The starting design is an 89-residue helical minibinder that sits against the strands of its target, a SET domain-containing protein from Cyanophyceae.

Target sequence: MALHQSSSTMAALPTATTPISSSIAQEPNQDNLQMTCTGSILVNDLDFTVFFTREAGFSRIELRRRSSGQRIAETFLSYDRNNSKGQAIWRGSVNDMADVTLVHLSNRPARVGDQVSVGYDGQWGRGTCR

Starting binder sequence: SDEEKVKLAEKIIKNIVENKNEDLLNKIMEIIHDVYSPEGAKRIAKLLYEKGPKGSRLKLQAYSAYYYLAQFLPNDEEIIEIIKKILKQ

Co-folded model of the target and the binder:
């Protein structure tokens, strides 16, 4: 009588299961994109940094005085709509007084190298995402 | 259409000038982004420049519009001249 059927309490997992090793070689994908988009609003003496993640979008902007580098404001942006060109529009405000608007200058999902246009208090500048 | 977008921007500019309400300034540049023809967007920028009182935010927004348009109309003499004026200050 063959009592050889003890199945398998798979004790052998550790060595044969370096499947984790094979999965760690995967390339990052677009679902994990994180980038910043920087530019200037020259007529206002401002530089901006917009923070992008795939989960949150273009959700946060930091404004700095261009001449000094001093951070003067930071706010969140919320998606509003796409325009007729398919460009996404994001909005926020600084201290509930000055409007901030971002236009993503593409009709495709955001990626490194894309450009944005940012308006603060009625004046606009262009930025590039890296 | 582009012509409808241009006319909307012109109406907004007239409202800002007449009522001194500049809360709608960002809307003008949003329309400029939405216009397919750079020449149509230049009409809006020119009206901003012509109607903006000296020293006003409307006049300054015209400069922002011309900087934006320069990438599409790099040989346009009016755009070049206005940008030279901005850099001269």
């Amino acid at each position: 009588m063959a009592l050889h059927q003890s199945s398998s309490t798979m004790a052998a997992l550790p060595t044969a299961t370096t499947p984790i090793s094979s999965s760690i070689a995967q390339e990052p994908n677009q679902d994990n994109l994180q980038m910043t988009c920087t530019g200037s609003i020259l007529v206002n003496d401002l530089d901006f940094t917009v923070f992008f993640t795939r989960e949150a979008g273009f959700s946060r902007i930091e404004l700095r005085r261009r001449s000094s580098g001093q951070r003067i404001a930071e706010t969140f942006l919320s998606y509003d709509r796409n325009n007729s060109k398919g460009q996404a529009i994001w909005r926020g405000s600084v201290n509930d007084m000055a409007d901030v608007t971002l236009v993503h200058l593409s009709n495709r999902p955001a990626r490194v190298g894309d450009q944005v246009s940012v308006g603060y208090d009625g004046q606009w500048g262009r930025g590039t995402c890296r | 259409s582009d012509e409808e977008k241009v006319k909307l921007a012109e109406k907004i500019i007239k409202n800002i000038v007449e009522n001194k309400n500049e809360d709608l300034l960002n809307k003008i540049m949003e329309i400029i982004h939405d216009v397919y023809s750079p020449e149509g967007a230049k009409r809006i920028a020119k009206l901003l420049y012509e109607k903006g009182p000296k020293g006003s935010r409307l006049k300054l927004q015209a400069y922002s519009a011309y900087y934006y348009l320069a990438q599409f109309l790099p040989n346009d003499e009016e755009i070049i001249e206005i940008i030279k004026k901005i850099l001269k200050q």

The structures are models, and every binding outcome is a prediction from them rather than a measurement.

Binder helix 2 lies across the strands, with N26, M29, E30 and H33 gathered around target W124. At the end of that helix, binder D34, V35 and Y36 meet the target's S84–K85 loop. Helix 4 runs alongside, touching the target from D121 to W124 and reaching its helical L42 and V43.

## Candidate 1: H33S

Should H33S be made, recognition of the target is predicted to deteriorate sharply. The binder's histidine rests against target V103, S117 and W124, with hydrogen bonds to S117 and, through its backbone, K85. The serine variant cannot be placed reliably. Serine keeps a polar group, but is probably too small to fill the ring's space.

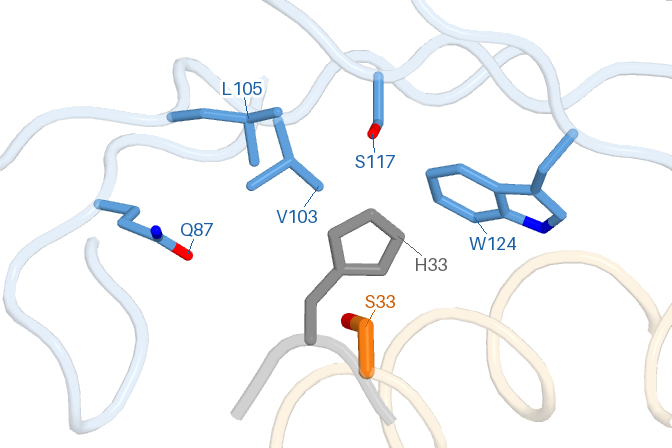
H33S near target V103, S117 and W124, with the old side chain gray, the new one orange and target residues blue. Here and below, any dashes link polar atoms that lie close in one sampled model; the text goes by what most predictions agree on, which may be fewer bonds.

## Candidate 2: K5R and R57K

K5R with R57K renders the binder less potent, by prediction, than the starting design. Binder position 5 still hydrogen-bonds to target S84. Lysine 57 keeps the salt bridge to target D121 but gives up arginine's packing there and its hydrogen bond to the D121 backbone. Either edit could be responsible.

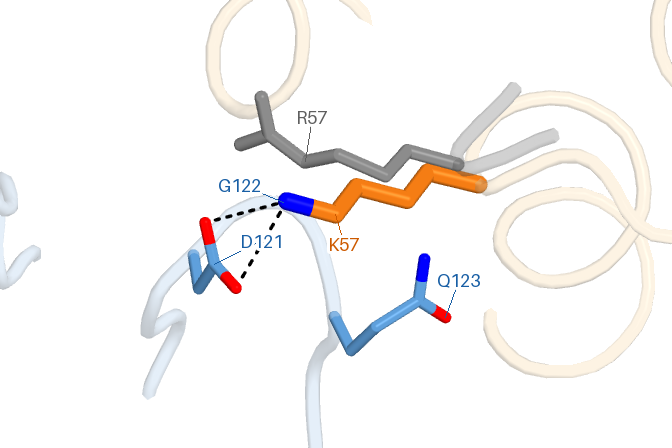
R57K beside target D121, G122 and Q123.

## Candidate 3: D34N

With D34N in place, modelled binding is far weaker than for the starting design. The aspartate leans on target N83 and hydrogen-bonds to the backbone and side chain of S84; the variant finds no dependable seat. Asparagine is nearly the same size, so this loop likely prefers a charged group whose oxygens both accept hydrogen bonds.

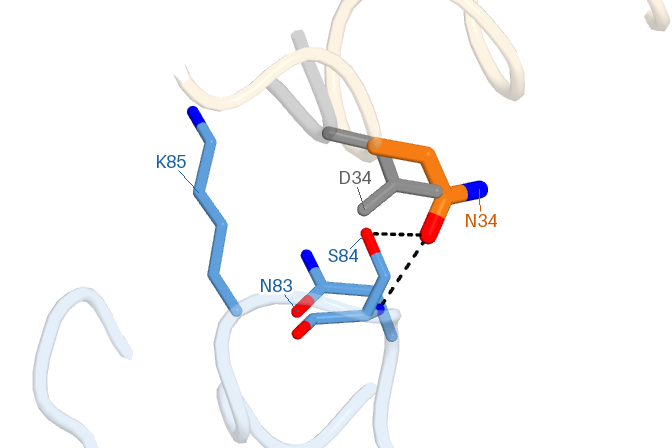
D34N beside target N83, S84 and K85.

## Candidate 4: N26M and V35E

In the N26M, V35E variant, the binder's predicted hold is much weaker than at the start. Binder N26 hydrogen-bonds to target T101, W124 and the G122 backbone, while V35 reaches target K85 through its own backbone. The edited complex is too uncertain to show which change does the damage.

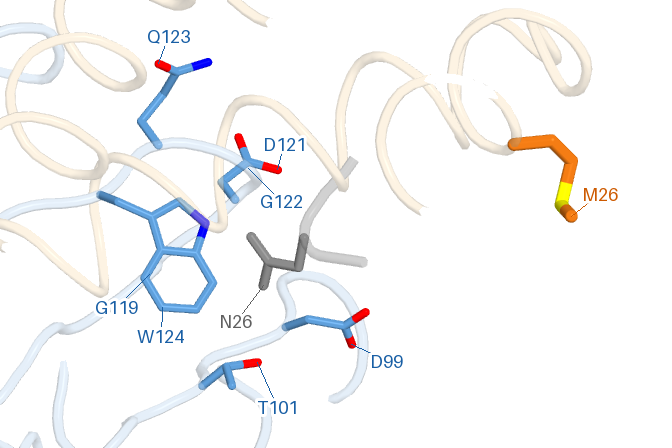
N26M, laid onto the earlier design's pose, near target T101, G122 and W124.

## Candidate 5: E30D and Q61N

Compared with the starting design, the binder carrying E30D and Q61N shows a large loss of predicted affinity. Binder E30 forms salt bridges with target R81 and R91, and binder Q61 hydrogen-bonds to the target's G122 backbone. Each edit shortens a side chain by one carbon, so lost reach is plausible, but no trustworthy arrangement emerges to check it.

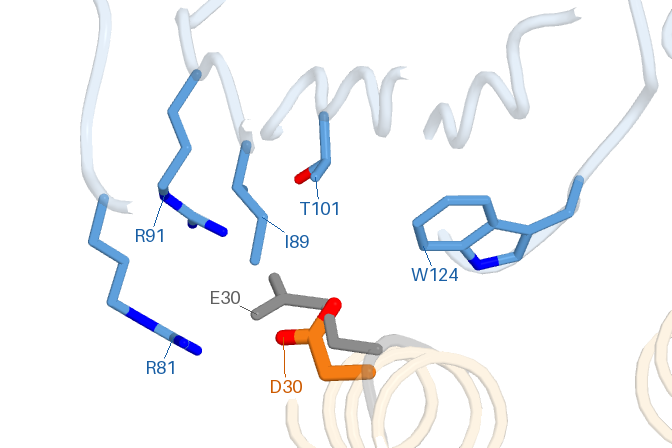
E30D with target R81, R91, T101 and W124.

## Candidate 6: E30H

E30H appears strongly detrimental to computed binding. Histidine touches target I89, but the salt bridges to R81 and R91 are gone, and binder N26 loses its bond to target G122 and its packing against W124. A mostly neutral ring seems a poor substitute for an acid beside these arginines.

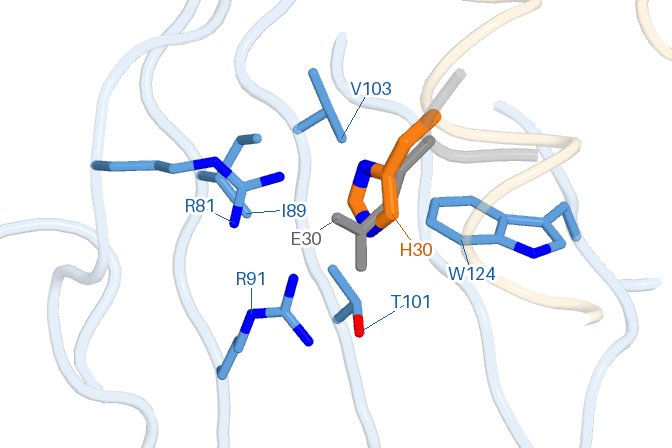
E30H with target R81, I89 and R91.

## Candidate 7: N26D and Q61A

Should N26D and Q61A be made together, recognition is expected to improve over the start. Aspartate 26 keeps hydrogen bonds to target G122 and W124, but loses the one to T101 and the packing against W124. Alanine 61 retains only its backbone bond to target Q123. These thinner contacts do not explain the gain. Both edits are carried forward in the best design so far.

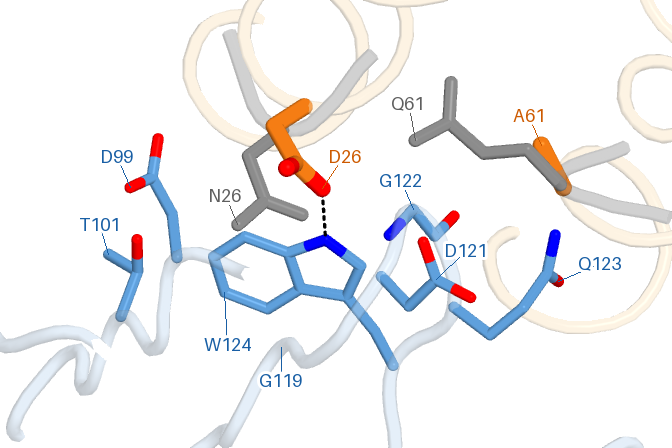
N26D and Q61A around target T101, G122, Q123 and W124.

## Candidate 8: E30K

E30K renders the binder far less potent in the prediction than the best design so far. The glutamate pairs with target R81 and R91, whereas the lysine variant has no convincing placement. Reversing the charge presumably turns attraction into repulsion.

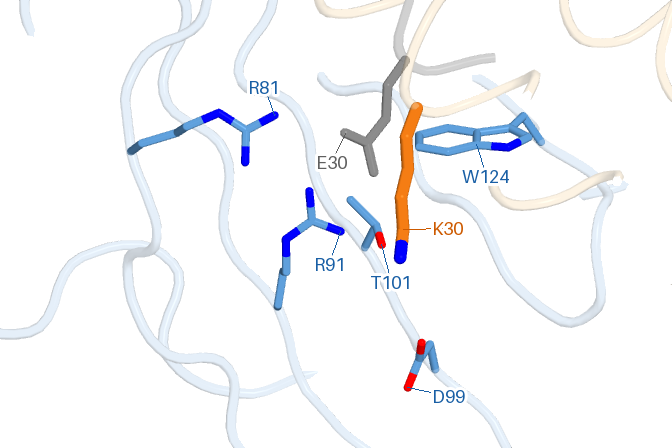
E30K near target R81 and R91.

## Candidate 9: R57K

With R57K in place, predicted binding is stronger than for the best design so far. Lysine preserves the salt bridge to target D121 and drops the hydrogen bond to its backbone, which offers no obvious reason for a gain. The loss in candidate 2 may therefore reflect K5R, or the different residues then at binder positions 26 and 61. R57K is kept.

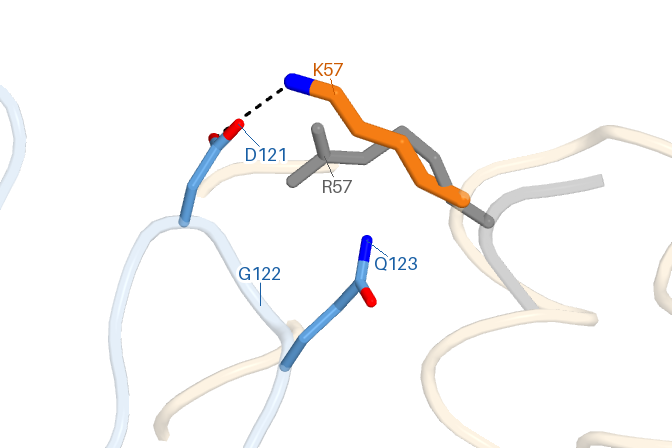
R57K with target D121, G122 and Q123.

## Candidate 10: N21K and D26L

In the N21K, D26L variant, the modelled hold is stronger than that of the best design so far. Leucine trades aspartate's hydrogen bonds for packing against target D99, V100, G119 and G122. Binder L25 gains contact with target G122, and binder M29 with T101 and S117, although binder E30 leaves target W124.

Replacing an acid near target D99 with a nonpolar group could relieve repulsion and bury more surface. Binder position 21, in a loop, makes no lasting contact before or after, but its share cannot be separated out. Both edits go forward.

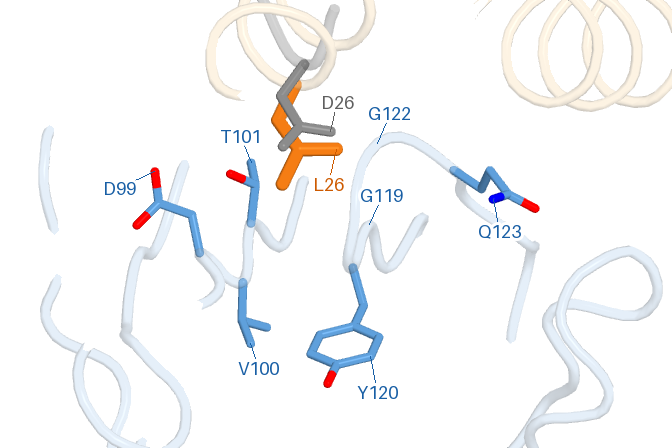
D26L among target D99, V100, G119 and G122.

## Candidate 11: Y36D and L60N

Compared with the best design so far, the binder carrying Y36D and L60N shows essentially no change in predicted affinity. Aspartate 36 loses tyrosine's hydrogen bond to the target S84 backbone and only grazes K85. Asparagine 60 lies against target V43 and Q123, as leucine does. Neither original side chain seems essential, and neither edit is kept.

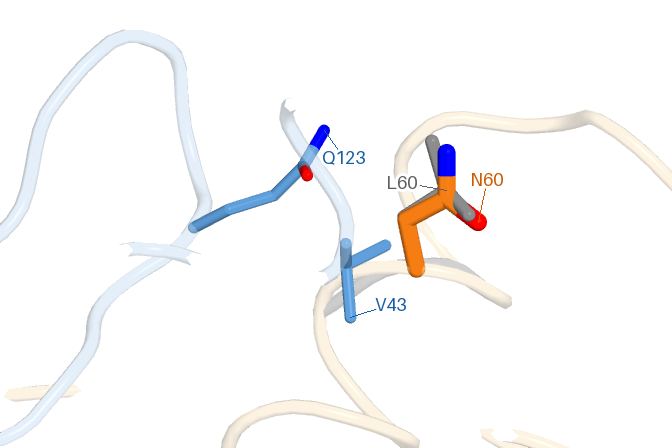
L60N beside target V43 and Q123.

## Candidate 12: M29Q and E30F

M29Q with E30F appears detrimental to modelled binding. Glutamine 29 stays against target W124 and hydrogen-bonds to T101 and S117, but gives up methionine's contact with V118 and G119. Phenylalanine 30 covers target I89, T101 and V103 at the cost of the salt bridges. The new contacts apparently fail to repay those losses, though the blame cannot be divided between the edits.

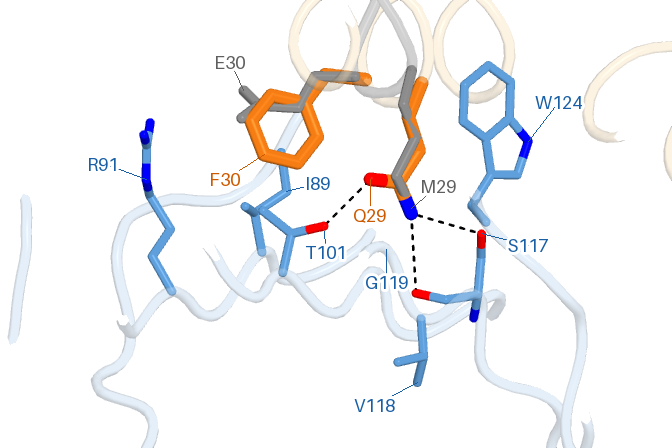
M29Q and E30F with target I89, T101, S117 and W124.

## Candidate 13: L60Q

Should L60Q be made, recognition is predicted to stay about level with the best design so far. Glutamine meets target V43 and Q123 just as leucine and asparagine do, suggesting that this spot does not demand a hydrophobic side chain. Leucine stays.

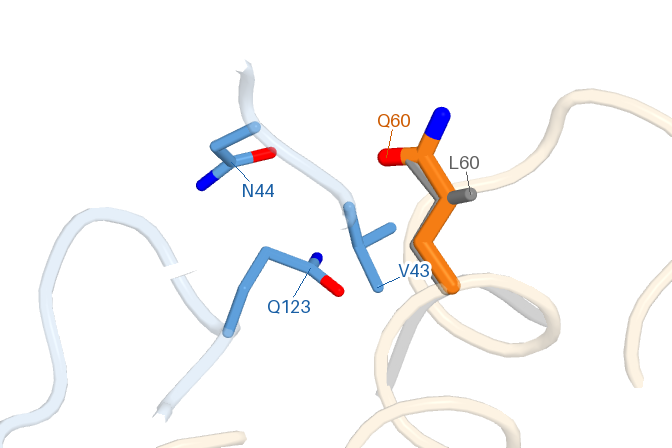
L60Q near target V43, N44 and Q123.

## Candidate 14: Y36K

Y36K leaves the binder's computed potency much as it is. Lysine loses the hydrogen bond to the target S84 backbone but still lies along K85. That a positive charge is tolerated there suggests its tip can escape into solvent. The edit is not adopted.

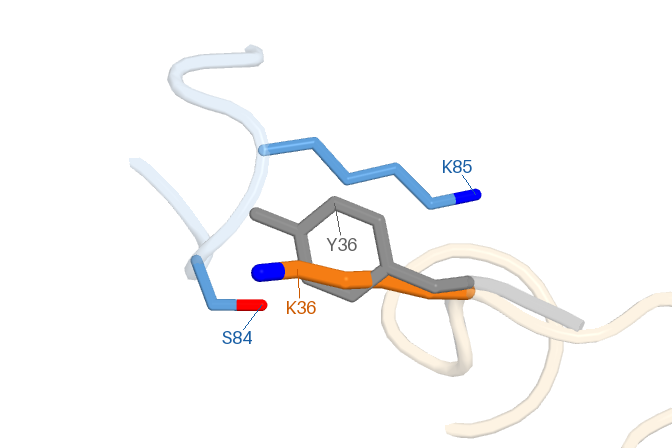
Y36K beside target S84 and K85.

## Candidate 15: D23N and Y36E

With D23N and Y36E in place, expected binding is about the same as for the best design so far. Binder position 23 only brushes target D99 in either form. Glutamate 36 keeps contact with target K85 without the S84 bond, so charge of either sign seems to matter little here. Neither edit goes forward.

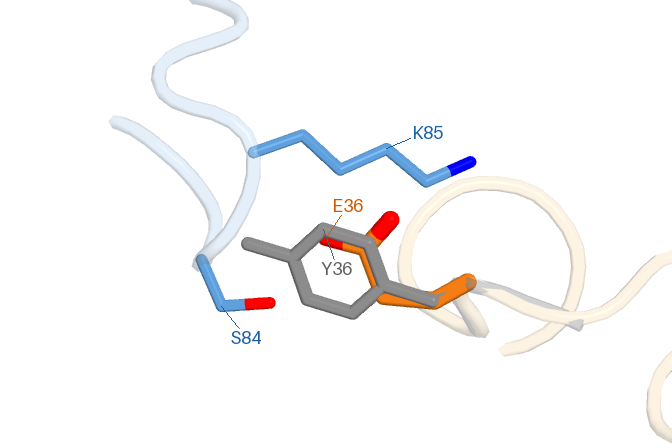
Y36E beside target S84 and K85.

## Candidate 16: M29E and Y36K

In the M29E, Y36K variant, the predicted hold is far weaker than that of the best design so far. Y36K alone is neutral, which points to M29E. Methionine spreads over target T101, S117, V118, G119 and W124, while glutamate only touches W124 and hydrogen-bonds to S117. Burying a charge on this uncharged surface probably adds to the cost of the lost packing.

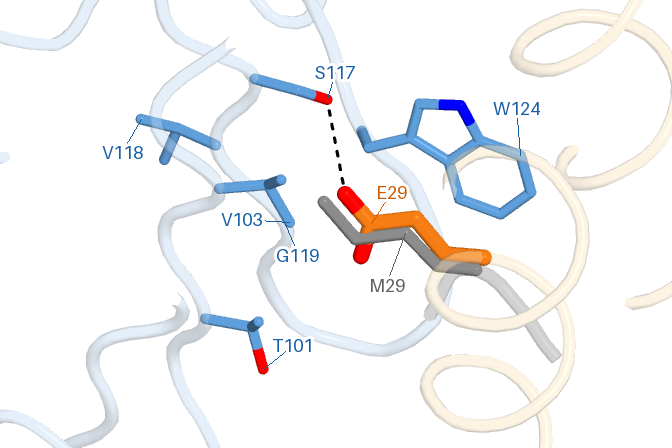
M29E among target T101, S117, V118, G119 and W124.

## Candidate 17: L26N and Y36P

Compared with the best design so far, the binder carrying L26N and Y36P shows a large drop in computed affinity. Asparagine 26 hydrogen-bonds to target D99, T101, G122 and W124 in place of leucine's packing, and binder M29 loses target T101 and S117. Proline 36 scarcely reaches target K85, and binder K5 loses its bond to target S84. This fits a preference for leucine at 26, but proline may also distort the binder's loop.

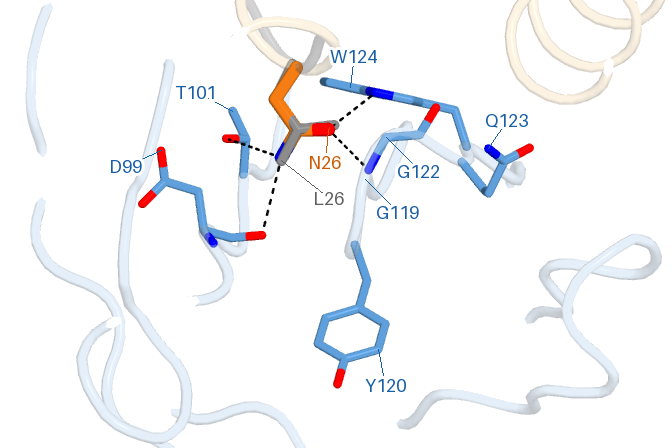
L26N near target D99, T101, G122 and W124.

## Candidate 18: L26F and D34H

L26F with D34H appears severely detrimental to predicted binding. The edits replace the leucine lying against target G119 and G122 and the aspartate bonded to target S84, and no reliable complex results. Given D34N, losing that carboxylate could be enough, although the bulkier phenylalanine may also crowd its site.

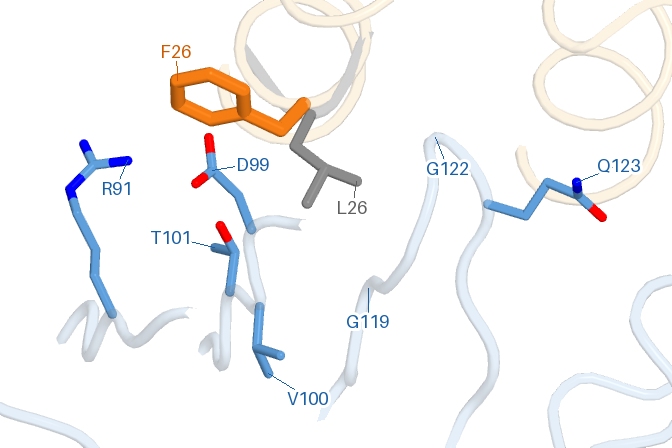
L26F, laid onto the earlier design's pose, near target D99, V100, G119 and G122.

## The resulting design

The best design overall is candidate 10, which differs from the start by N21K, N26L, R57K and Q61A. It is predicted to bind far better than the starting design, with a confidently modelled interface.

Final binder sequence: SDEEKVKLAEKIIKNIVENKKEDLLLKIMEIIHDVYSPEGAKRIAKLLYEKGPKGSKLKLAAYSAYYYLAQFLPNDEEIIEIIKKILKQ

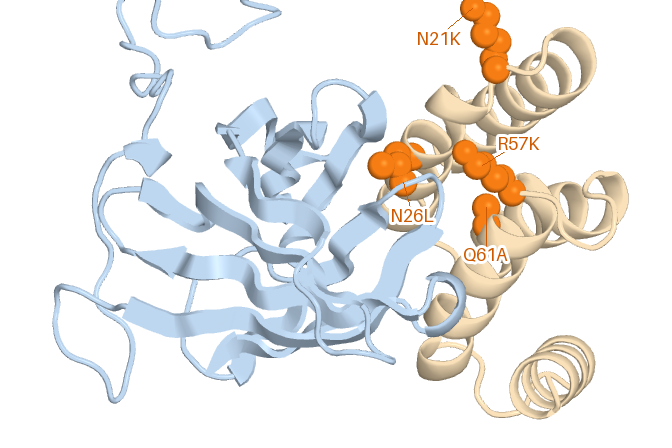
The whole final complex, with the target pale blue, the binder pale orange and side chains that differ from the start as orange spheres.

## What this target wants

The predictions favor an interface carried by binder helix 2. Single edits give the clearest support for glutamate at 30, facing target R81 and R91; histidine at 33, over target V103, S117 and W124; and aspartate at 34, bonded to target S84. Beside these they favor nonpolar packing, with methionine at 29 across the strands and leucine at 26 against target D99, V100, G119 and G122. The case for leucine rests on paired edits, and hydrophobicity alone is no guarantee, since methionine and phenylalanine at 26 appear only in pairs that fare badly.

On binder helix 4, lysine at 57 is favored opposite target D121, at least once positions 26 and 61 have changed, and alanine suffices at 61. Binder position 36 accepts either charge and position 60 accepts amides, without predicted gain.

The changes to avoid are removing or reversing the negative charge at binder position 30, neutralizing 34, shrinking 33 and putting an acid at 29. Shortening 30 and placing proline at 36 are also suspect. Extra hydrogen bonds at 26 or 29 should not be assumed to make up for lost packing.